Designing a minibinder against dihydroneopterin aldolase

The target is 7,8-dihydroneopterin aldolase from Hyphomicrobiales, an enzyme of folate biosynthesis.

Target sequence: MSLPSKVIIEQLELHAYHGWHKHEKEFGQPFTVDIEFDVDIAIEAASDLLQDALDYDAIVTTVRRLFVESRYKLVEAAAATLARGLLEQFPRVDAVHLRIRKLKPPIPERIGAVGVDLRLTRDQL

Starting binder, 85 residues: KSKEEKIEIAKEFIDFLVDYKAMDNPKEDNVDSLLERIANAIGMIDKNADKDEVKELIETLKKVDKGNKKEIAEKAKKQLDEILQ

Folding the sequences together gives this model.
């Protein structure tokens, strides 16, 4: 039996080094990452076994590797790289939806945050 | 990057904050974020930096306005050198 679901991680706060300015790339700043995975959870819902479930710790480890251990000038490039890497690392996942935000951007206008809202399906790879 | 290169980048970061804070209607939350990030940057260069001296540098930067931005930037950079050298 099928159980299509969204497995979510919300408000993952990471210190990362993406940005155009030298101080952004050298000293970093906080970002938030929200993740939704489109995935069928029928197996783990029936078995109630941890080994059958999507591993949240593995997801966060993958995000850290792809997003924190890289340096892009544009958050768009970082977001696209992360989305592709997540689909590659977690073949059970049919699609990923990312929201990545740079908090408190120091620009003259009043803006709450800047960032990227990106959805990538496996067939778009 | 060497310590000297990181100090130079931190001075550029001070200039960035000073320029932003001296603009028309800078957002207070954004200024506070930049101040916190500068304090963090100093700690990343030297984990043992004197916290009271860093706090004093931050208080210097809080005084920036359109009329004094060059003076405040120079003073903050001098304080940075004293903290890290």
């Amino acid at each position: 039996m099928s159980l299509p679901s969204k497995v979510i991680i919300e408000q993952l706060e990471l210190h990362a080094y993406h940005g155009w300015h030298k101080h952004e790339k050298e000293f970093g700043q906080p970002f938030t990452v929200d993740i939704e995975f489109d995935v069928d959870i029928a197996i783990e819902a029936a078995s109630d076994l941890l080994q059958d479930a999507l591993d949240y710790d593995a997801i966060v480890t993958t995000v850290r590797r792809l997003f924190v251990e890289s340096r892009y000038k544009l958050v768009e490039a970082a977001a696209a790289t992360l989305a592709r890497g997540l689909l590659e690392q977690f073949p059970r996942v049919d699609a990923v939806h990312l929201r990545i935000r740079k908090l408190k951007p120091p620009i003259p206008e009043r803006i709450g945050a800047v960032g990227v809202d990106l959805r990538l399906t496996r067939d778009q790879l | 990057k060497s310590k000297e290169e990181k100090i130079e980048i931190a001075k550029e970061f001070i200039d960035f904050l000073v320029d932003y804070k001296a603009m028309d209607n800078p957002k207070e939350d954004n200024v506070d974020s930049l101040l916190e990030r500068i304090a963090n940057a100093i700690g990343m260069i030297d984990k043992n930096a004197d916290k009271d001296e860093v706090k004093e540098l931050i208080e210097t930067l809080k005084k920036v306005d359109k009329g004094n931005k060059k003076e405040i930037a120079e003073k903050a950079k001098k304080q940075l050198d004293e903290i890290l050298q």

The target's site centres on a helical stretch from K22 to F27, with H21 and Q29 nearby, and a proline-rich loop from K104 to R110. Every substitution is in the binder. The structures and binding effects described here, however plausible, are computed rather than measured.

1. Problem: Suppose someone swaps in A10L. Would that be an upgrade for binding? Solution: No, the prediction is more of a wash. Alanine and leucine both rest against target F27 from helix 1, and the extra bulk finds no new partner. The starting design remains the running best.

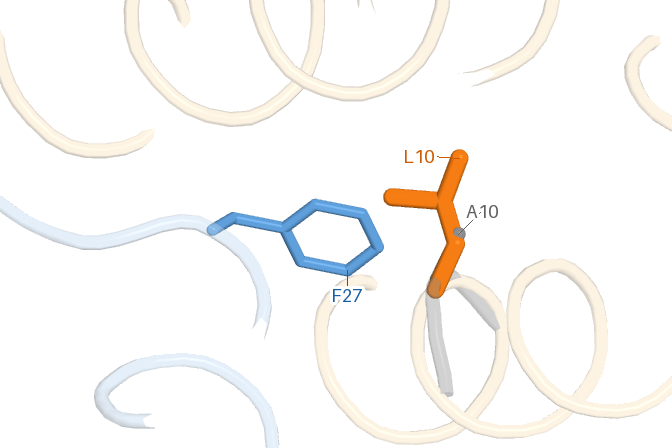
A10L beside target F27, with the old side chain gray, the new one orange and target residues blue. In every panel, a dashed line is a polar contact in that particular model; the discussion ignores those that don't recur across predictions.

2. Problem: Does N30K make the binder–target association less stable? Solution: Yes, it is predicted to be far less stable. In helix 2, N30 touches target K104 and P106 and hydrogen-bonds to the P105 backbone. The lysine variant cannot be placed reliably, perhaps because a long, positive side chain fits poorly so near target K104. It is discarded.

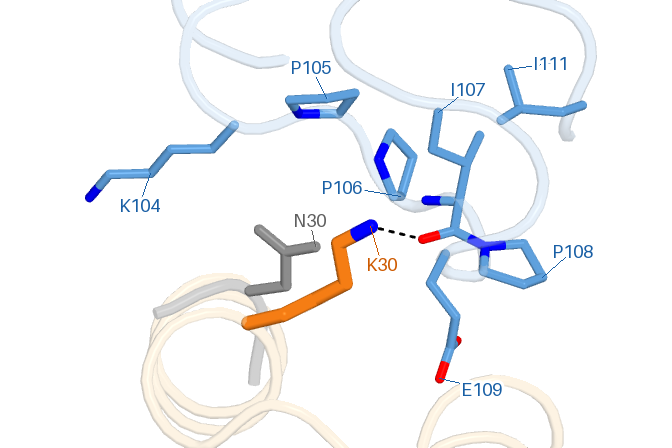
N30K with target K104 to E109 and I111.

3. Problem: Is N30S likely to be harmful to binding? Solution: No, it is likely beneficial. Serine keeps the contact with target P106 and the hydrogen bond to P105, and also bonds to the K104 backbone. Binder K27 gains a bond to the P105 backbone too. A short hydroxyl side chain seems to nestle well against this loop, and the variant becomes the running best.

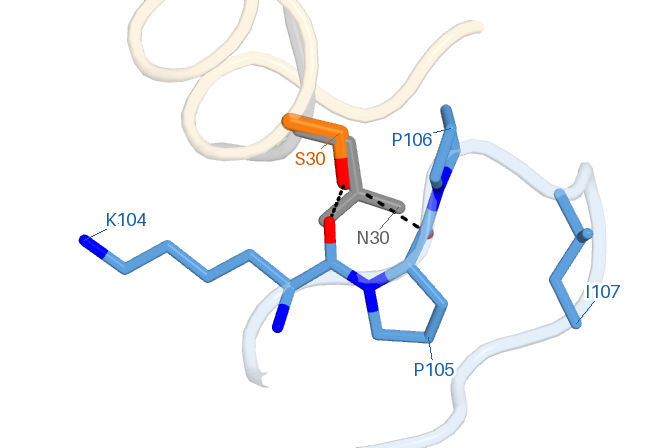
N30S with target K104 to I107.

4. Problem: In terms of binding, is the K6W, I9V, N40H variant an improvement or a regression over the running best? Solution: A large predicted regression. Beforehand, K6 leans on target E26, I9 sits among target K22, H23, E26 and F27, and N40 grazes target H15 and F27. Afterwards, no dependable binding arrangement emerges. Shortening the well-surrounded I9 could contribute, but no substitution is tested alone, and none is kept.

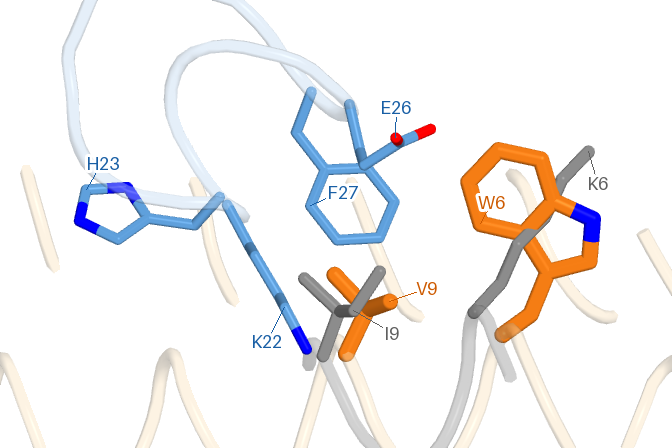
I9V and K6W with target K22, H23, E26 and F27.

5. Problem: How do K6Y, A10M and D29W together affect this binder? Solution: It probably underperforms the running best. Position 6 moves from target E26 to F27, position 10 stays on F27, and W29 extends from target K104 to R110, I111 and G112. Binder K1 gains a salt bridge to E26, while binder K27 loses its bond to P105. Broader contact brings no predicted benefit here, and the set is dropped.

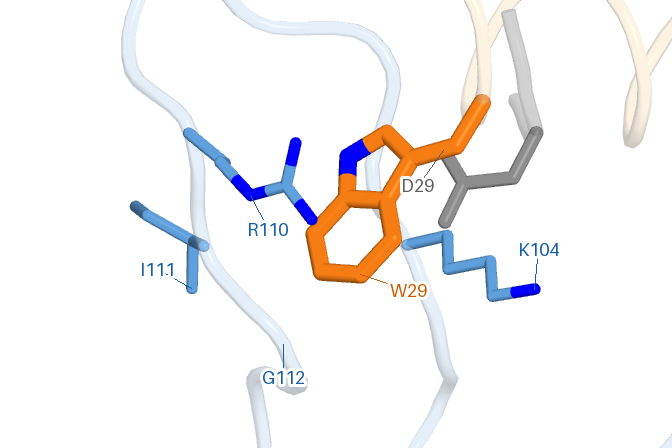
D29W with target K104, R110, I111 and G112.

6. Problem: Would swapping in F13M be an upgrade for binding? Solution: No, a predicted downgrade. Methionine still meets target H23, but binder E12 loses its salt bridge to target K22, and binder F16 leaves target H21. The rigid ring may hold this part of helix 1 in place better than a flexible chain. F13 stays.

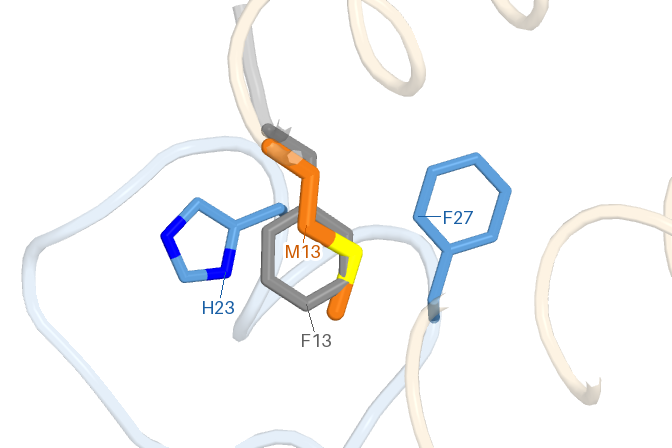
F13M with target H23 and F27.

7. Problem: Do K1I, F13N and Y20I make the association less stable? Solution: Yes, far less stable in the model. Originally K1 brushes target E26, F13 lies against target H23, and Y20 covers target P106 and I107. The variant has no trustworthy pose and is set aside. Removing aromatic rings is a plausible cause, though this variant cannot apportion blame.

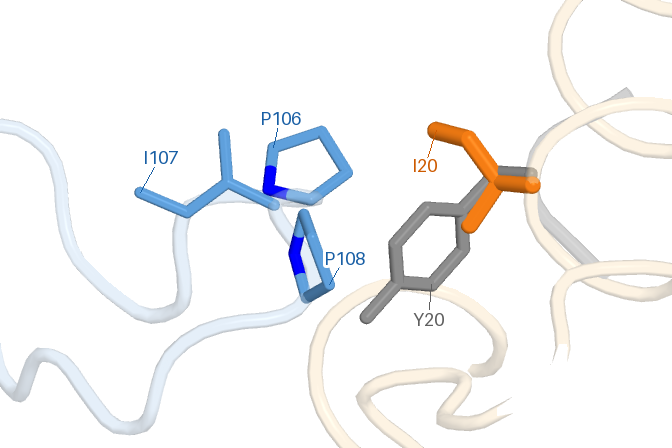
Y20I with target P106 to P108, the variant laid onto the earlier design's pose.

8. Problem: Is Y20I alone likely to be harmful to binding? Solution: Yes, likely very harmful. This helix 1 position trades target P106 and I107 for P108, and binder K27 and S30 lose their hydrogen bonds to the target loop's backbone. Aromatic rings pack well on proline, so tyrosine may seat the loop for its neighbours. Y20 is retained.

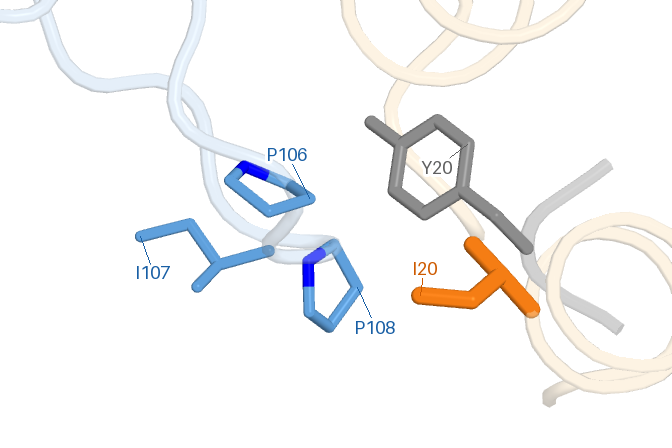
Y20I with target P106 to P108.

9. Problem: Is the E12D variant an improvement or a regression over the running best? Solution: Neither; it is predicted to perform on par. The shorter aspartate gives up the salt bridge to target K22 and has no lasting partner, suggesting that this charge pair contributes little. E12 stays.

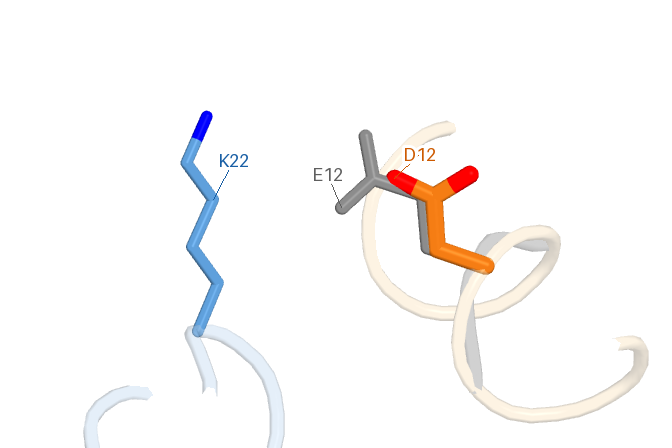
E12D beside target K22.

10. Problem: How does R37Y affect this binder compared with the running best? Solution: It probably underperforms by a wide margin. From helix 2, arginine hydrogen-bonds to target H23 and touches Q29. Tyrosine bonds to the target backbone at H23 and G28 and presses on H23, F27 and P106, but the binder shifts. Despite new contacts with target E26 and P108, binder F16 loses H21 and H23, and binder Y20 loses P106. The ring may wedge in at their expense, and R37 is kept.

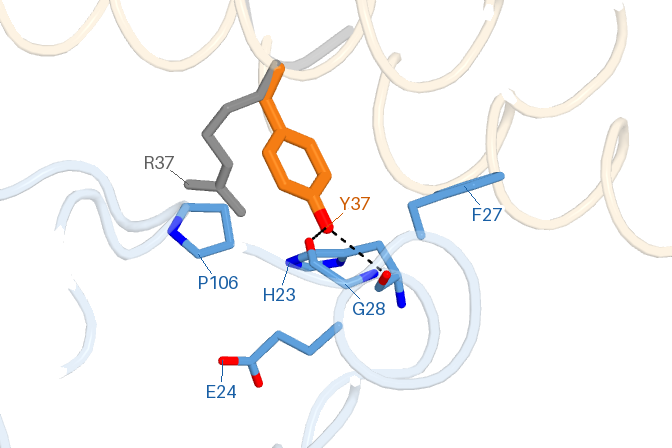
R37Y with target H23, E24, F27, G28 and P106, the old binder laid onto the new pose.

11. Problem: Suppose someone swaps in K1S. Would that help binding? Solution: Yes, a predicted upgrade. The N-terminal lysine only skims target E26, whereas serine hydrogen-bonds to it. That short-range bond to an acidic residue apparently outweighs binder K27 losing contact with target R110. This becomes the running best.

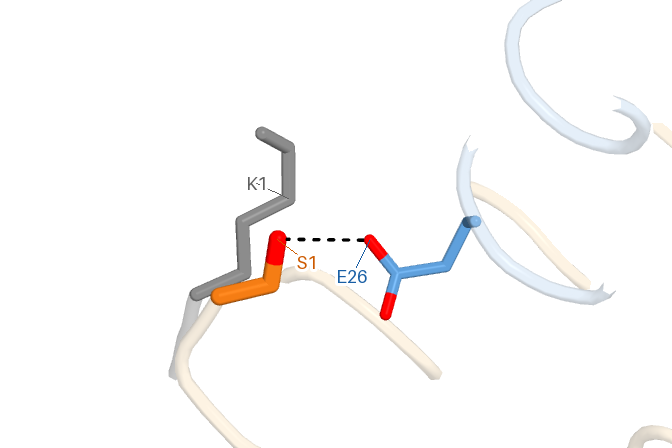
K1S beside target E26.

12. Problem: Does the reversion S30N make the association less stable? Solution: Yes, it is expected to be less stable. Asparagine keeps target P106 and the bond to P105, but loses the bond to the K104 backbone. This supports the inference that serine's size suits the spot, and S30 stays.

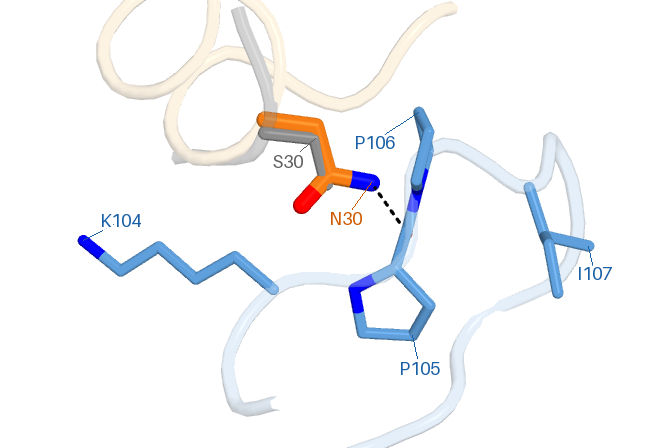
S30N with target K104 to I107.

13. Problem: Are P26A, K27Q and E53K together likely to harm binding? Solution: No, they are likely beneficial. In the binder's loop, K27 only grazes target P105 and I107, while Q27 settles against target E109 and R110. Binder N25 gains target P108, although binder S30 loses P106. Positions 26 and 53, the latter in helix 3, make no persistent target contact before or after. Removing a positive charge near R110 may help, but credit cannot be divided. All three enter the running best.

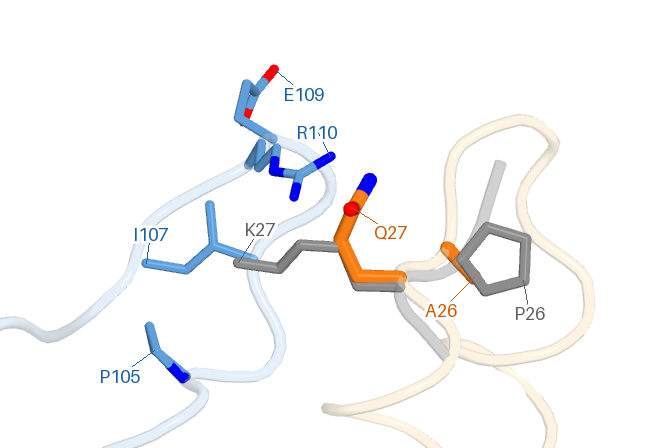
K27Q and P26A with target P105, I107, E109 and R110.

14. Problem: Is the F16T variant an improvement or a regression for binding? Solution: A predicted regression. Phenylalanine reaches from helix 1 to target H21, H23 and P106, while threonine scarcely reaches H23. Binder Q27 gains a hydrogen bond to target R110 but leaves E109. A large ring seems needed to bridge the site's two parts, so F16 remains.

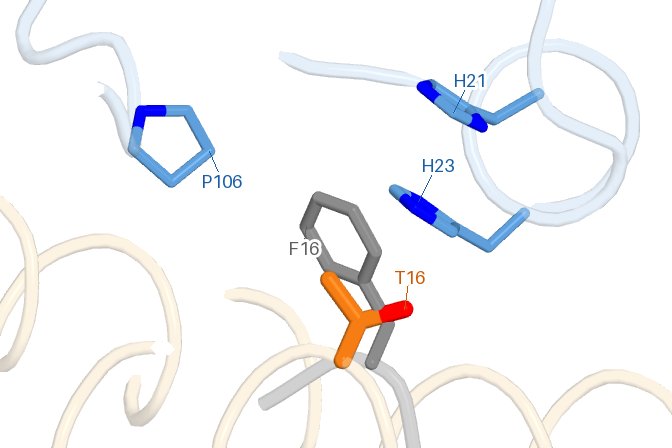
F16T with target H21, H23 and P106.

15. Problem: How do S1F, N25L and D29Y affect this binder? Solution: It probably falls far short of the running best. F1 forfeits the hydrogen bond to target E26, L25 keeps target P108, and Y29 keeps target K104 while bonding to the I111 backbone. Binder K6 gains a salt bridge to E26 and binder Q27 a bond to R110, but Q27 loses E109 and binder M23 loses P108. These mixed changes do not explain so large a drop. None is carried forward.

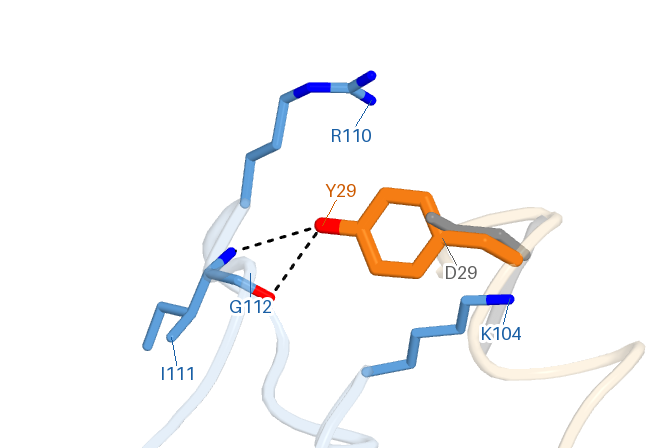
D29Y with target K104, R110, I111 and G112.

16. Problem: Would swapping in Y20T be an upgrade for binding? Solution: No, a large predicted downgrade. Tyrosine spans target P106 to P108 and hydrogen-bonds to the I107 backbone, whereas threonine merely brushes the prolines. Binder M23 and N25 lose P108, and binder Q27 loses E109. New contacts, from binder K21 to P108 and from binder E36 and R37 to K104, fail to compensate. Like isoleucine, threonine seems too short to cover the loop. Y20 stays.

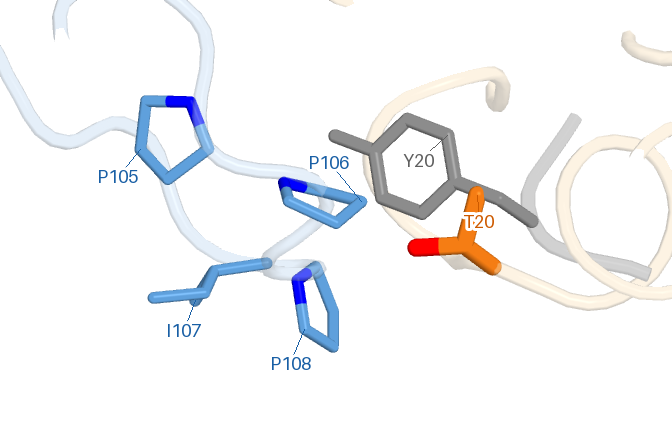
Y20T with target P105 to P108.

The best design overall comes from variant 13 and carries K1S, P26A, K27Q, N30S and E53K. It is predicted to bind far better than the start, with a confidently modelled interface.

Final sequence: SSKEEKIEIAKEFIDFLVDYKAMDNAQEDSVDSLLERIANAIGMIDKNADKDKVKELIETLKKVDKGNKKEIAEKAKKQLDEILQ

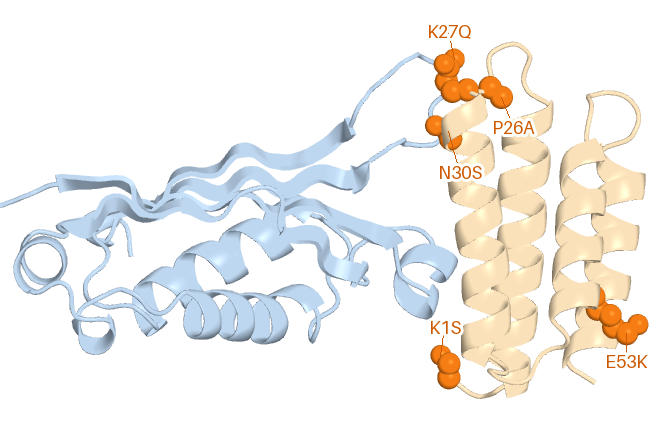
The final complex, target pale blue and binder pale orange, with side chains that differ from the start as orange spheres.

The predictions favor aromatic side chains along binder helix 1: F13 on target H23, F16 bridging H21, H23 and P106, and Y20 across the proline-rich loop. They favor serine at binder position 30 for that loop's backbone, serine at position 1 for target E26, and arginine at 37 for target H23. Binder I9, A10, A41, M44 and I45 give target F27 a nonpolar surface, though only position 10 is tested alone. Binder Q27 beside target E109 and R110 is supported only as part of a set, and positions 10 and 12 tolerate the changes tried.

The predictions argue against replacing the helix 1 rings with smaller or flexible side chains, lengthening position 30, or putting tyrosine at 37. Aromatics at 29 appear only in poorer combinations, so they warrant caution. Added contacts alone do not signal stronger predicted binding, especially when established ones are displaced.